Our target is a Ryr domain-containing protein from Flavobacterium, annotated as a ryanodine receptor, and this sequence may be just one domain of it.

Target: MKKEEIKNYIENQNEIIELVSEQVHNHWMIWAKELLQSEPNISIERRTRWKDECFMDYKDLSEEMKNLDRKFATEIVKTIFKK

The site is mostly helical. On the target, one stretch runs from Tyr9 through Leu19 and Gln23 to Ile30 and Glu34, and another includes Phe72, Ile76, Ile80 and Phe81. Against it we have a helical minibinder of 94 residues.

Starting binder: MEEVVDRLFSIRELRRRGFNPDDDADARALLNILSPVGALGEEEKRRAEERARRVLREAMGTEDRKKKMEILKRALEEAKEESMKRLEELREEQ

A model of the two together, with the target as the first chain:
């Protein structure tokens, strides 16, 4: 496998990991926002923390928060590719 | 109410645990991640889950890594488009 082909392969796998990570975040946001609309008794502290740290597009999350999603996403991708 | 909060903690618990494909909860989490929409009506949710399962079967049913990548990438991009549409609707409802 040529060097360019190896580089392209690695970049494609990272792209899939990022797409999975982003979708994990998006699904959580949808669920969390629906929860806040239906449950008025959720604490102010929780609402504020979610707004400040989590309710933003994946691309705007801190690297620390992205890495939590990426760890999970990496395991999913490994399972689908079986190696 | 507390059941809804418990569901939130269950999602976070799955994120903290390493994924195990032999665990039913982790397998369901995989299906939910590939679902193109959030928890709307039961019919829409069932259709989204059936589509996600079909994509998973197709991707895991081939040994060609390039084909696996193409199937997953296309499905994830379509799911993202639908998720972003739902997120926009949730913003407009507030």

Every structure and outcome here comes from a structural model, so treat the effects as likely but unverified predictions. Each design adds mutations to the reference, our best binder so far.

We begin on the binder's fourth helix, with phenylalanine in place of Leu72 and tryptophan in place of Leu90. This is predicted to be deleterious. Position 72 loses the target's Phe81, and position 90 gives up the target's Ile30 and Glu34, keeping only Lys33. The binder shifts, and its Arg86 loses a salt bridge. Perhaps the rings are too bulky. The starting binder remains the reference.

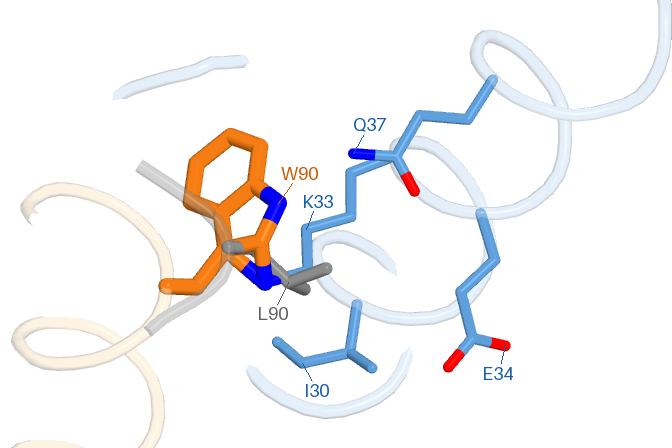
Tryptophan in place of Leu90 near the target's Ile30, Lys33 and Glu34, with the old side chain gray, the new one orange and target residues blue. Only one of the repeated predictions is pictured each time, with dashes for its possible hydrogen bonds; a bond that most other predictions lack is treated as absent in the text.

Now take alanine in place of Asp26, on the second helix, and threonine in place of Ala39, in a loop. The pair is predicted to be beneficial. The aspartate had no steady partner, whereas alanine rests against the target's Thr79 and Ile80, a largely nonpolar patch that plausibly prefers an uncharged neighbor. Threonine turns a glancing contact with the target's Glu34 into hydrogen bonding. Either could be responsible, and we carry both into the new reference.

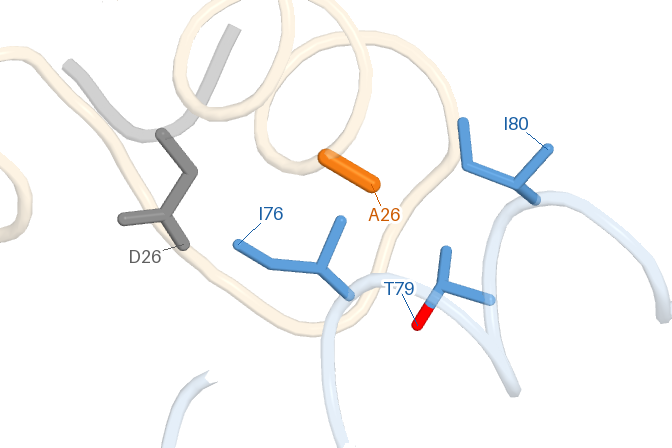
Alanine in place of Asp26 near the target's Ile76, Thr79 and Ile80, with the old binder laid onto the new pose.

With leucine in place of Ala27, on the second helix, and isoleucine in place of Lys68, on the fourth, the prediction is strongly deleterious. Position 27 has no steady partner either way, and position 68 still meets the target's Phe81. Nearby, the binder's Ile33 trades the target's Gln23 and Val24 for Val20, but the contacts don't explain so large a drop.

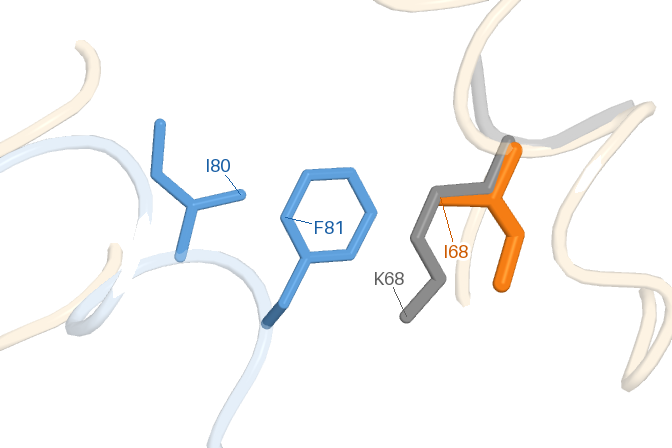
Isoleucine in place of Lys68, beside the target's Ile80 and Phe81.

Next comes isoleucine in place of Leu30, on the second helix, with glutamate in place of Arg86, on the fourth. This is predicted to be highly deleterious. The isoleucine keeps the target's Ile80 and adds Ile76. But the arginine's salt bridge to the target's Glu34 becomes a meeting of like charges, and the binder's Thr39 lets go of Glu34 too. Repulsion is the likelier cause.

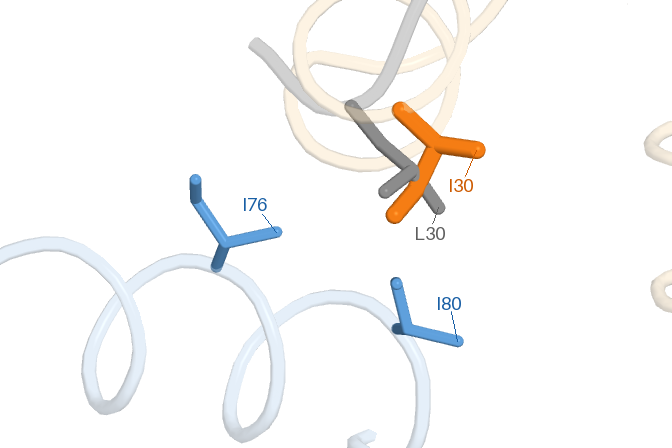
Isoleucine in place of Leu30, beside the target's Ile76 and Ile80.

On the first helix, lysine in place of Glu2 and lysine in place of Arg7 are predicted to be neutral. Position 2 loses its salt bridge to the target's Arg49. Position 7 stops touching the target's Trp28 and Met65 but, still positive, keeps its bonds to His25 and Asp69. The lost contacts seem dispensable. Ties leave the reference unchanged.

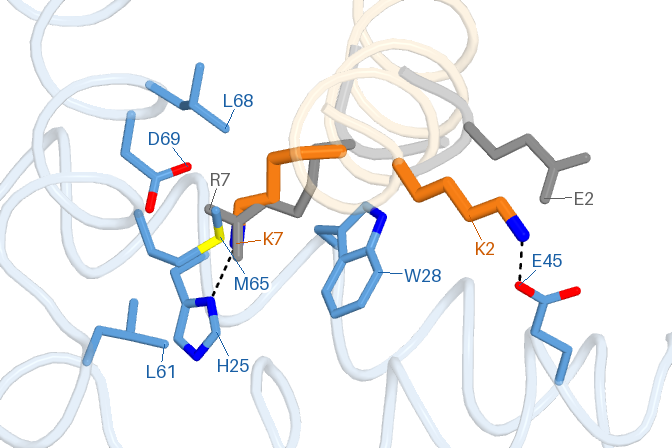
Lysine in place of Arg7 and of Glu2, with target residues including His25, Trp28 and Asp69.

Asparagine in place of Ile33, on the second helix, and asparagine in place of Leu76, on the fourth, are predicted to be severely deleterious. The isoleucine lay against the target's Gln23 and Val24, the leucine against Leu19 and Val20. Both amides find hydrogen bonds to the target's backbone, but those Gln23 and Val20 contacts go and the binder moves. The new bonds probably cannot repay the loss of hydrophobic burial.

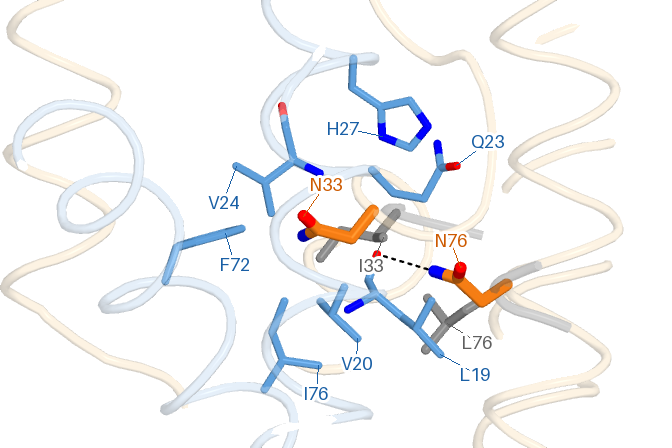
Asparagine in place of Ile33 and of Leu76, near the target's Leu19, Val20, Gln23 and Val24.

What about aspartate in place of Glu3, on the first helix, and glutamate in place of Arg65, on the fourth? The prediction is neutral. The shorter acid keeps the salt bridge to the target's Arg49. Position 65 loses its hydrogen bonds to the target's Tyr9 and Phe81, retaining only packing on Tyr9, so those bonds appear to count for little.

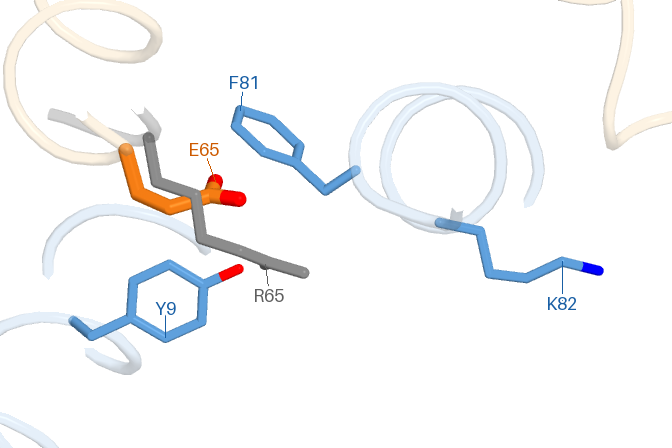
Glutamate in place of Arg65, near the target's Tyr9, Phe81 and Lys82.

Lysine in place of Arg65 and tyrosine in place of Leu76, both on the fourth helix, are predicted to be deleterious. Lysine still lies on the target's Tyr9 and Phe81, without the hydrogen bonds. Tyrosine keeps the target's Val20 but exchanges Leu19 for Gln23, and the binder's Ile33 loses its backbone bond to the target's His27. Since position 65 tolerated glutamate, the ring is the stronger suspect.

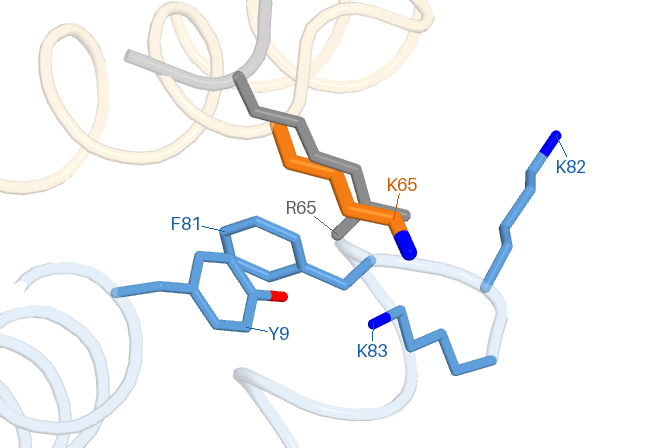
Lysine in place of Arg65, near the target's Tyr9 and Phe81.

Consider proline in place of Ile11, on the first helix, with histidine in place of Leu90. Together they are predicted to be deleterious. Proline loses the contact with the target's Phe72 and may distort the helix. Histidine hydrogen-bonds to the target's Glu34 but leaves Ile30, as tryptophan did. Both mutations give up a hydrophobic contact, and either may matter.

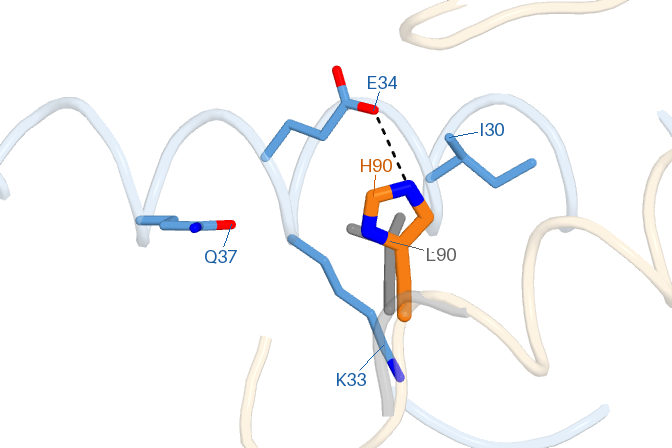
Histidine in place of Leu90, near the target's Ile30, Lys33 and Glu34.

For phenylalanine in place of Leu14, on the first helix, and phenylalanine in place of Leu87, on the fourth, the predicted effect is sharply deleterious. Position 14 parts from the target's Phe72, while position 87 keeps the target's Asn26, Met29 and Ile30. The rings may fit poorly, though the contacts hardly account for the size of the loss.

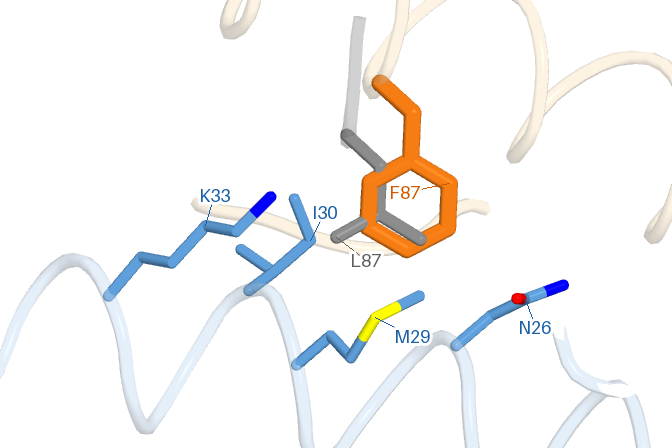
Phenylalanine in place of Leu87, beside the target's Asn26, Met29 and Ile30.

Along the fourth helix, methionine in place of Leu76 and threonine in place of Lys80 are predicted to be neutral. Flexible and nonpolar, methionine holds both the target's Leu19 and Val20, which neither asparagine nor tyrosine managed, and also reaches Gln23. Threonine swaps a salt bridge to the target's Glu22 for hydrogen bonds to Gln23, perhaps an even trade.

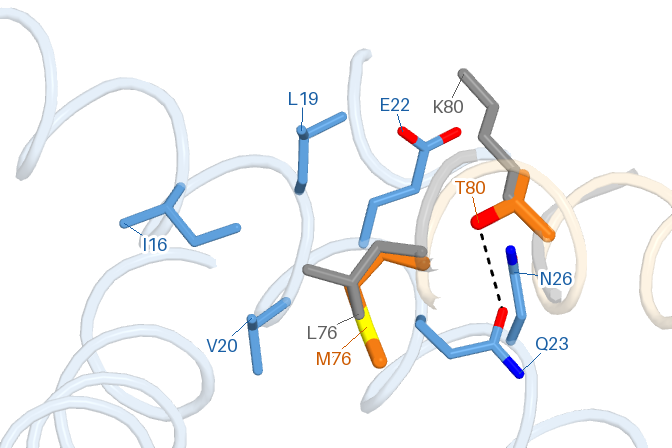
Methionine in place of Leu76 and threonine in place of Lys80, near the target's Leu19, Val20, Glu22 and Gln23.

Proline in place of Glu3 and leucine in place of Ala26 also give a neutral prediction. Proline drops the salt bridge to the target's Arg49, but escapes the like charge of Glu53. Leucine keeps the target's Thr79 and trades Ile80 for Glu75 and Ile76. There seems to be room here for a larger nonpolar group, with no evident reward.

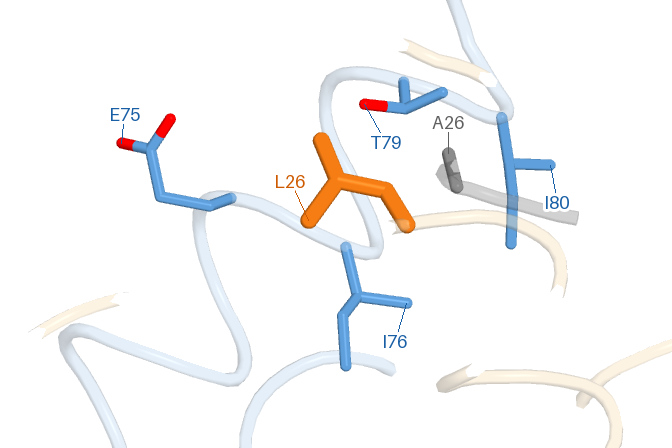
Leucine in place of Ala26, near the target's Glu75, Ile76, Thr79 and Ile80.

Then we have tyrosine in place of Phe19, in a loop, and aspartate in place of Arg65, a combination predicted to be neutral. The phenylalanine lay on the target's Phe72 and Ile76, whereas tyrosine only grazes Phe72. Aspartate keeps packing and hydrogen bonding with the target's Tyr9 but loses Phe81. Again, position 65 appears to need no positive charge.

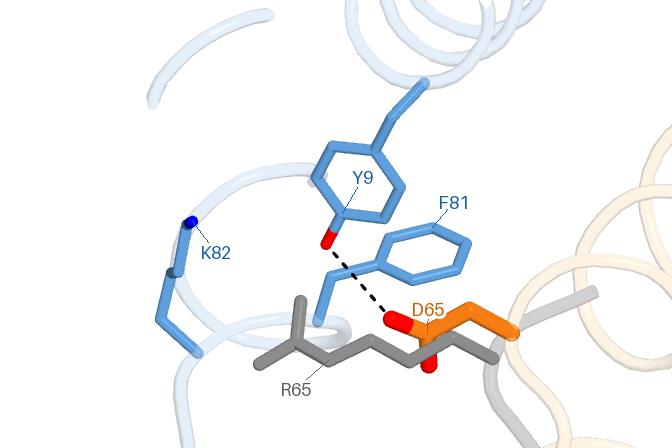
Aspartate in place of Arg65, near the target's Tyr9 and Phe81.

Pairing lysine in place of Arg65 with phenylalanine in place of Leu72 is predicted to be deleterious. Lysine retains only packing on the target's Tyr9, just as the tolerated glutamate did. The new ring adds the target's Ile80 to Phe81, yet this is its second appearance in a losing design. I suspect the ring, although it never appears alone.

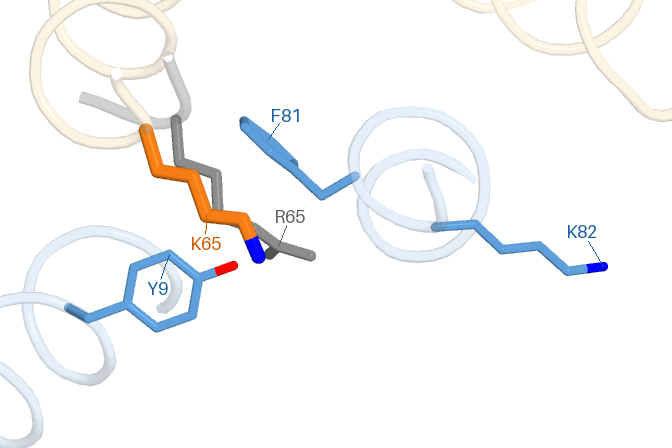
Lysine in place of Arg65, with the target's Tyr9, Phe81 and Lys82.

Tyrosine in place of Thr39, with leucine in place of Ala79 on the fourth helix, is predicted to be markedly deleterious. Hydrogen bonds give way to plain packing at both positions, against the target's Glu34 and Gln23 respectively. Two small residues have grown large beside polar partners, so crowding is a plausible reason.

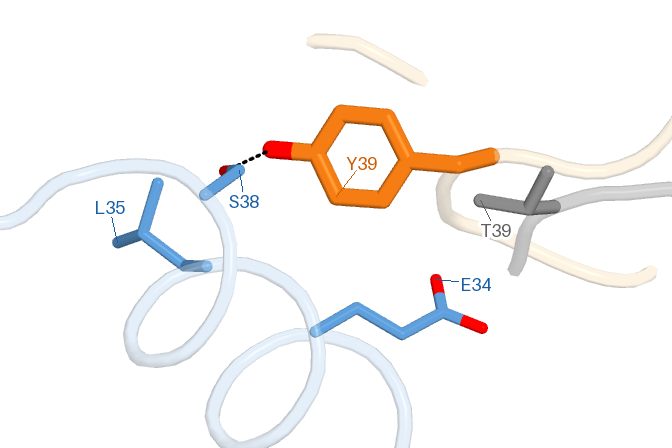
Tyrosine in place of Thr39, near the target's Glu34, Leu35 and Ser38.

On the fourth helix, glycine in place of Ser83 and glutamate in place of Leu87 are predicted to be strongly deleterious. Serine bonded to the target's Gln23 and touched Asn26, and leucine covered Asn26, Met29 and Ile30. Neither replacement keeps a steady contact, and the binder repositions. Glycine may loosen the helix, while a charge is ill suited to that largely hydrophobic patch.

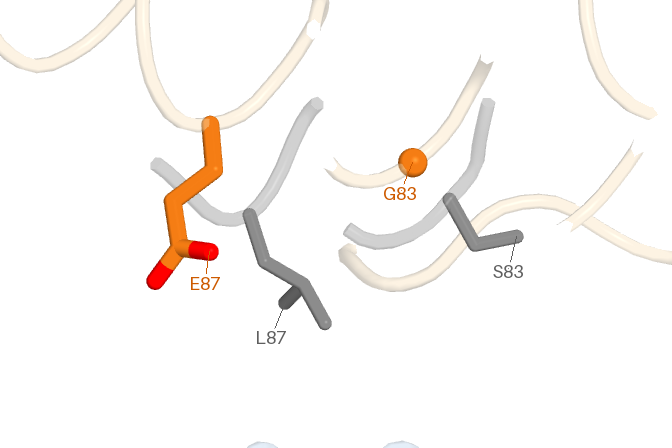
Glutamate in place of Leu87 and glycine in place of Ser83, with the old binder laid onto the new pose and no target residue close enough to draw.

On the same helix, we try aspartate in place of Glu77 and threonine in place of Leu90. The predicted result is heavily deleterious. Both side chains are shorter, and they now only brush the target's Leu19 and Ile30 respectively. The binder shifts, and its Thr39 releases the target's Glu34. Too little reach may be the problem.

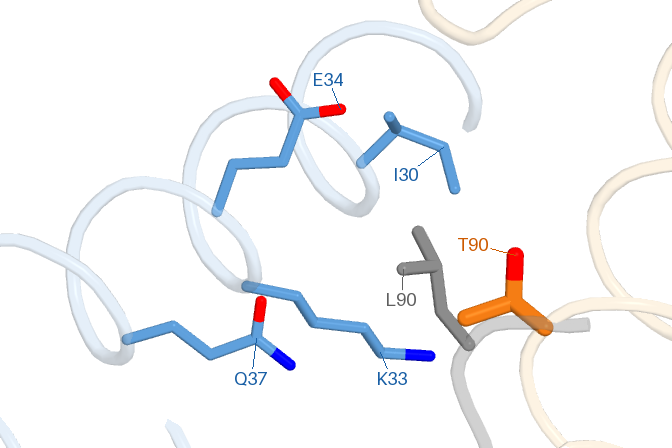
Threonine in place of Leu90, near the target's Ile30, Lys33 and Glu34.

Glutamine in place of Asp6, on the first helix, and alanine in place of Leu87 are predicted to be very deleterious. Position 6 loses its salt bridge to the target's Arg46 and its contact with Trp50. Alanine cannot reach the target's Asn26, Met29 or Ile30, and the binder moves. Every replacement of Leu87 has accompanied a large drop, suggesting that leucine's size and shape both matter.

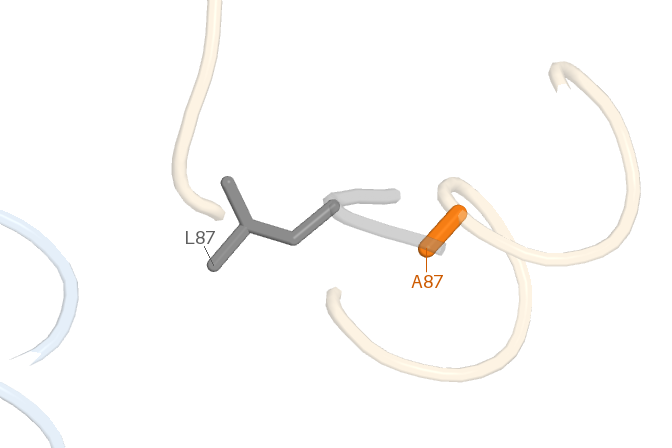
Alanine in place of Leu87, with the old binder laid onto the new pose and no target residue near enough to show.

Now take lysine in place of Arg28, on the second helix, and isoleucine in place of Leu90. This design is predicted to be beneficial. Position 28 has no steady target contact before or after. Unlike tryptophan, histidine or threonine, isoleucine stays against the target's Ile30 as well as Lys33. It lets go of the target's Glu34, and the binder's Thr39 loses hydrogen bonding there too. The contacts don't explain the gain, and neither mutation can claim it alone. We keep both.

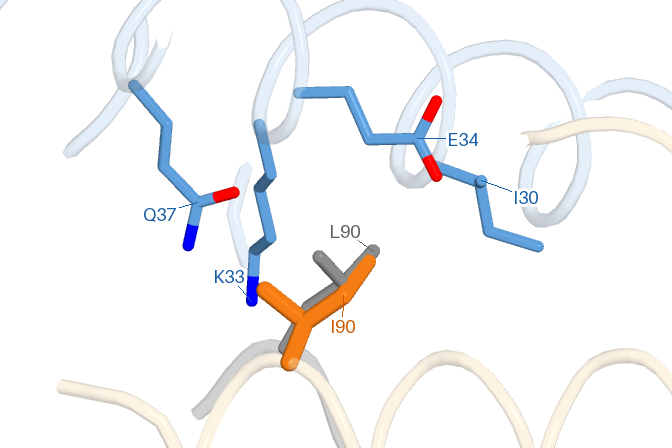
Isoleucine in place of Leu90, near the target's Ile30, Lys33 and Glu34.

That reference is our best design overall. It carries Ala26, Lys28, Thr39 and Ile90, and is predicted to be far better than the start, with a confidently modelled interface.

Final binder: MEEVVDRLFSIRELRRRGFNPDDDAAAKALLNILSPVGTLGEEEKRRAEERARRVLREAMGTEDRKKKMEILKRALEEAKEESMKRLEEIREEQ

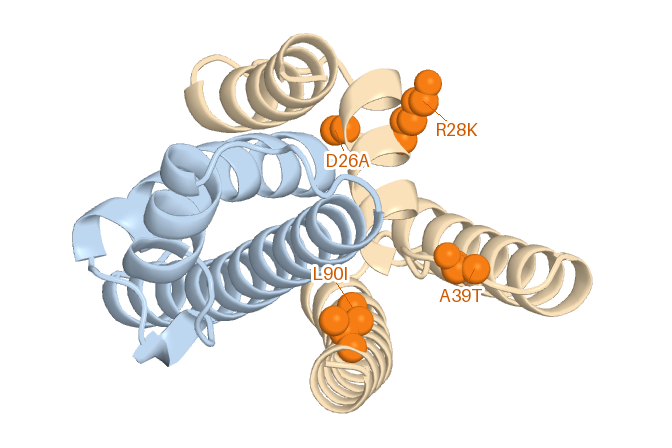
The whole final complex, with the target pale blue, the binder pale orange and the side chains that differ from the start as orange spheres.

So what does this target want? Remembering that the mutations came in pairs, the predictions favor a row of aliphatic side chains on the binder's fourth helix: leucine at 72 against the target's Phe81, leucine or methionine at 76 over Leu19 and Val20, leucine at 87 on Met29 and Ile30, and isoleucine or leucine at 90 on Ile30 and Lys33. On the second helix, they favor a nonpolar residue at 26, by the target's Thr79, and isoleucine at 33, against Val24.

Among the remaining positions, they favor keeping the binder's Arg86 opposite the target's Glu34, its small Ala79 and Ser83 beside the target's Gln23, and threonine at 39. Binder positions 2, 3 and 65 look more forgiving. What the predictions disfavor is an acid facing the target's Glu34, and aromatic, polar or undersized replacements along that aliphatic row, even when they bring a new hydrogen bond.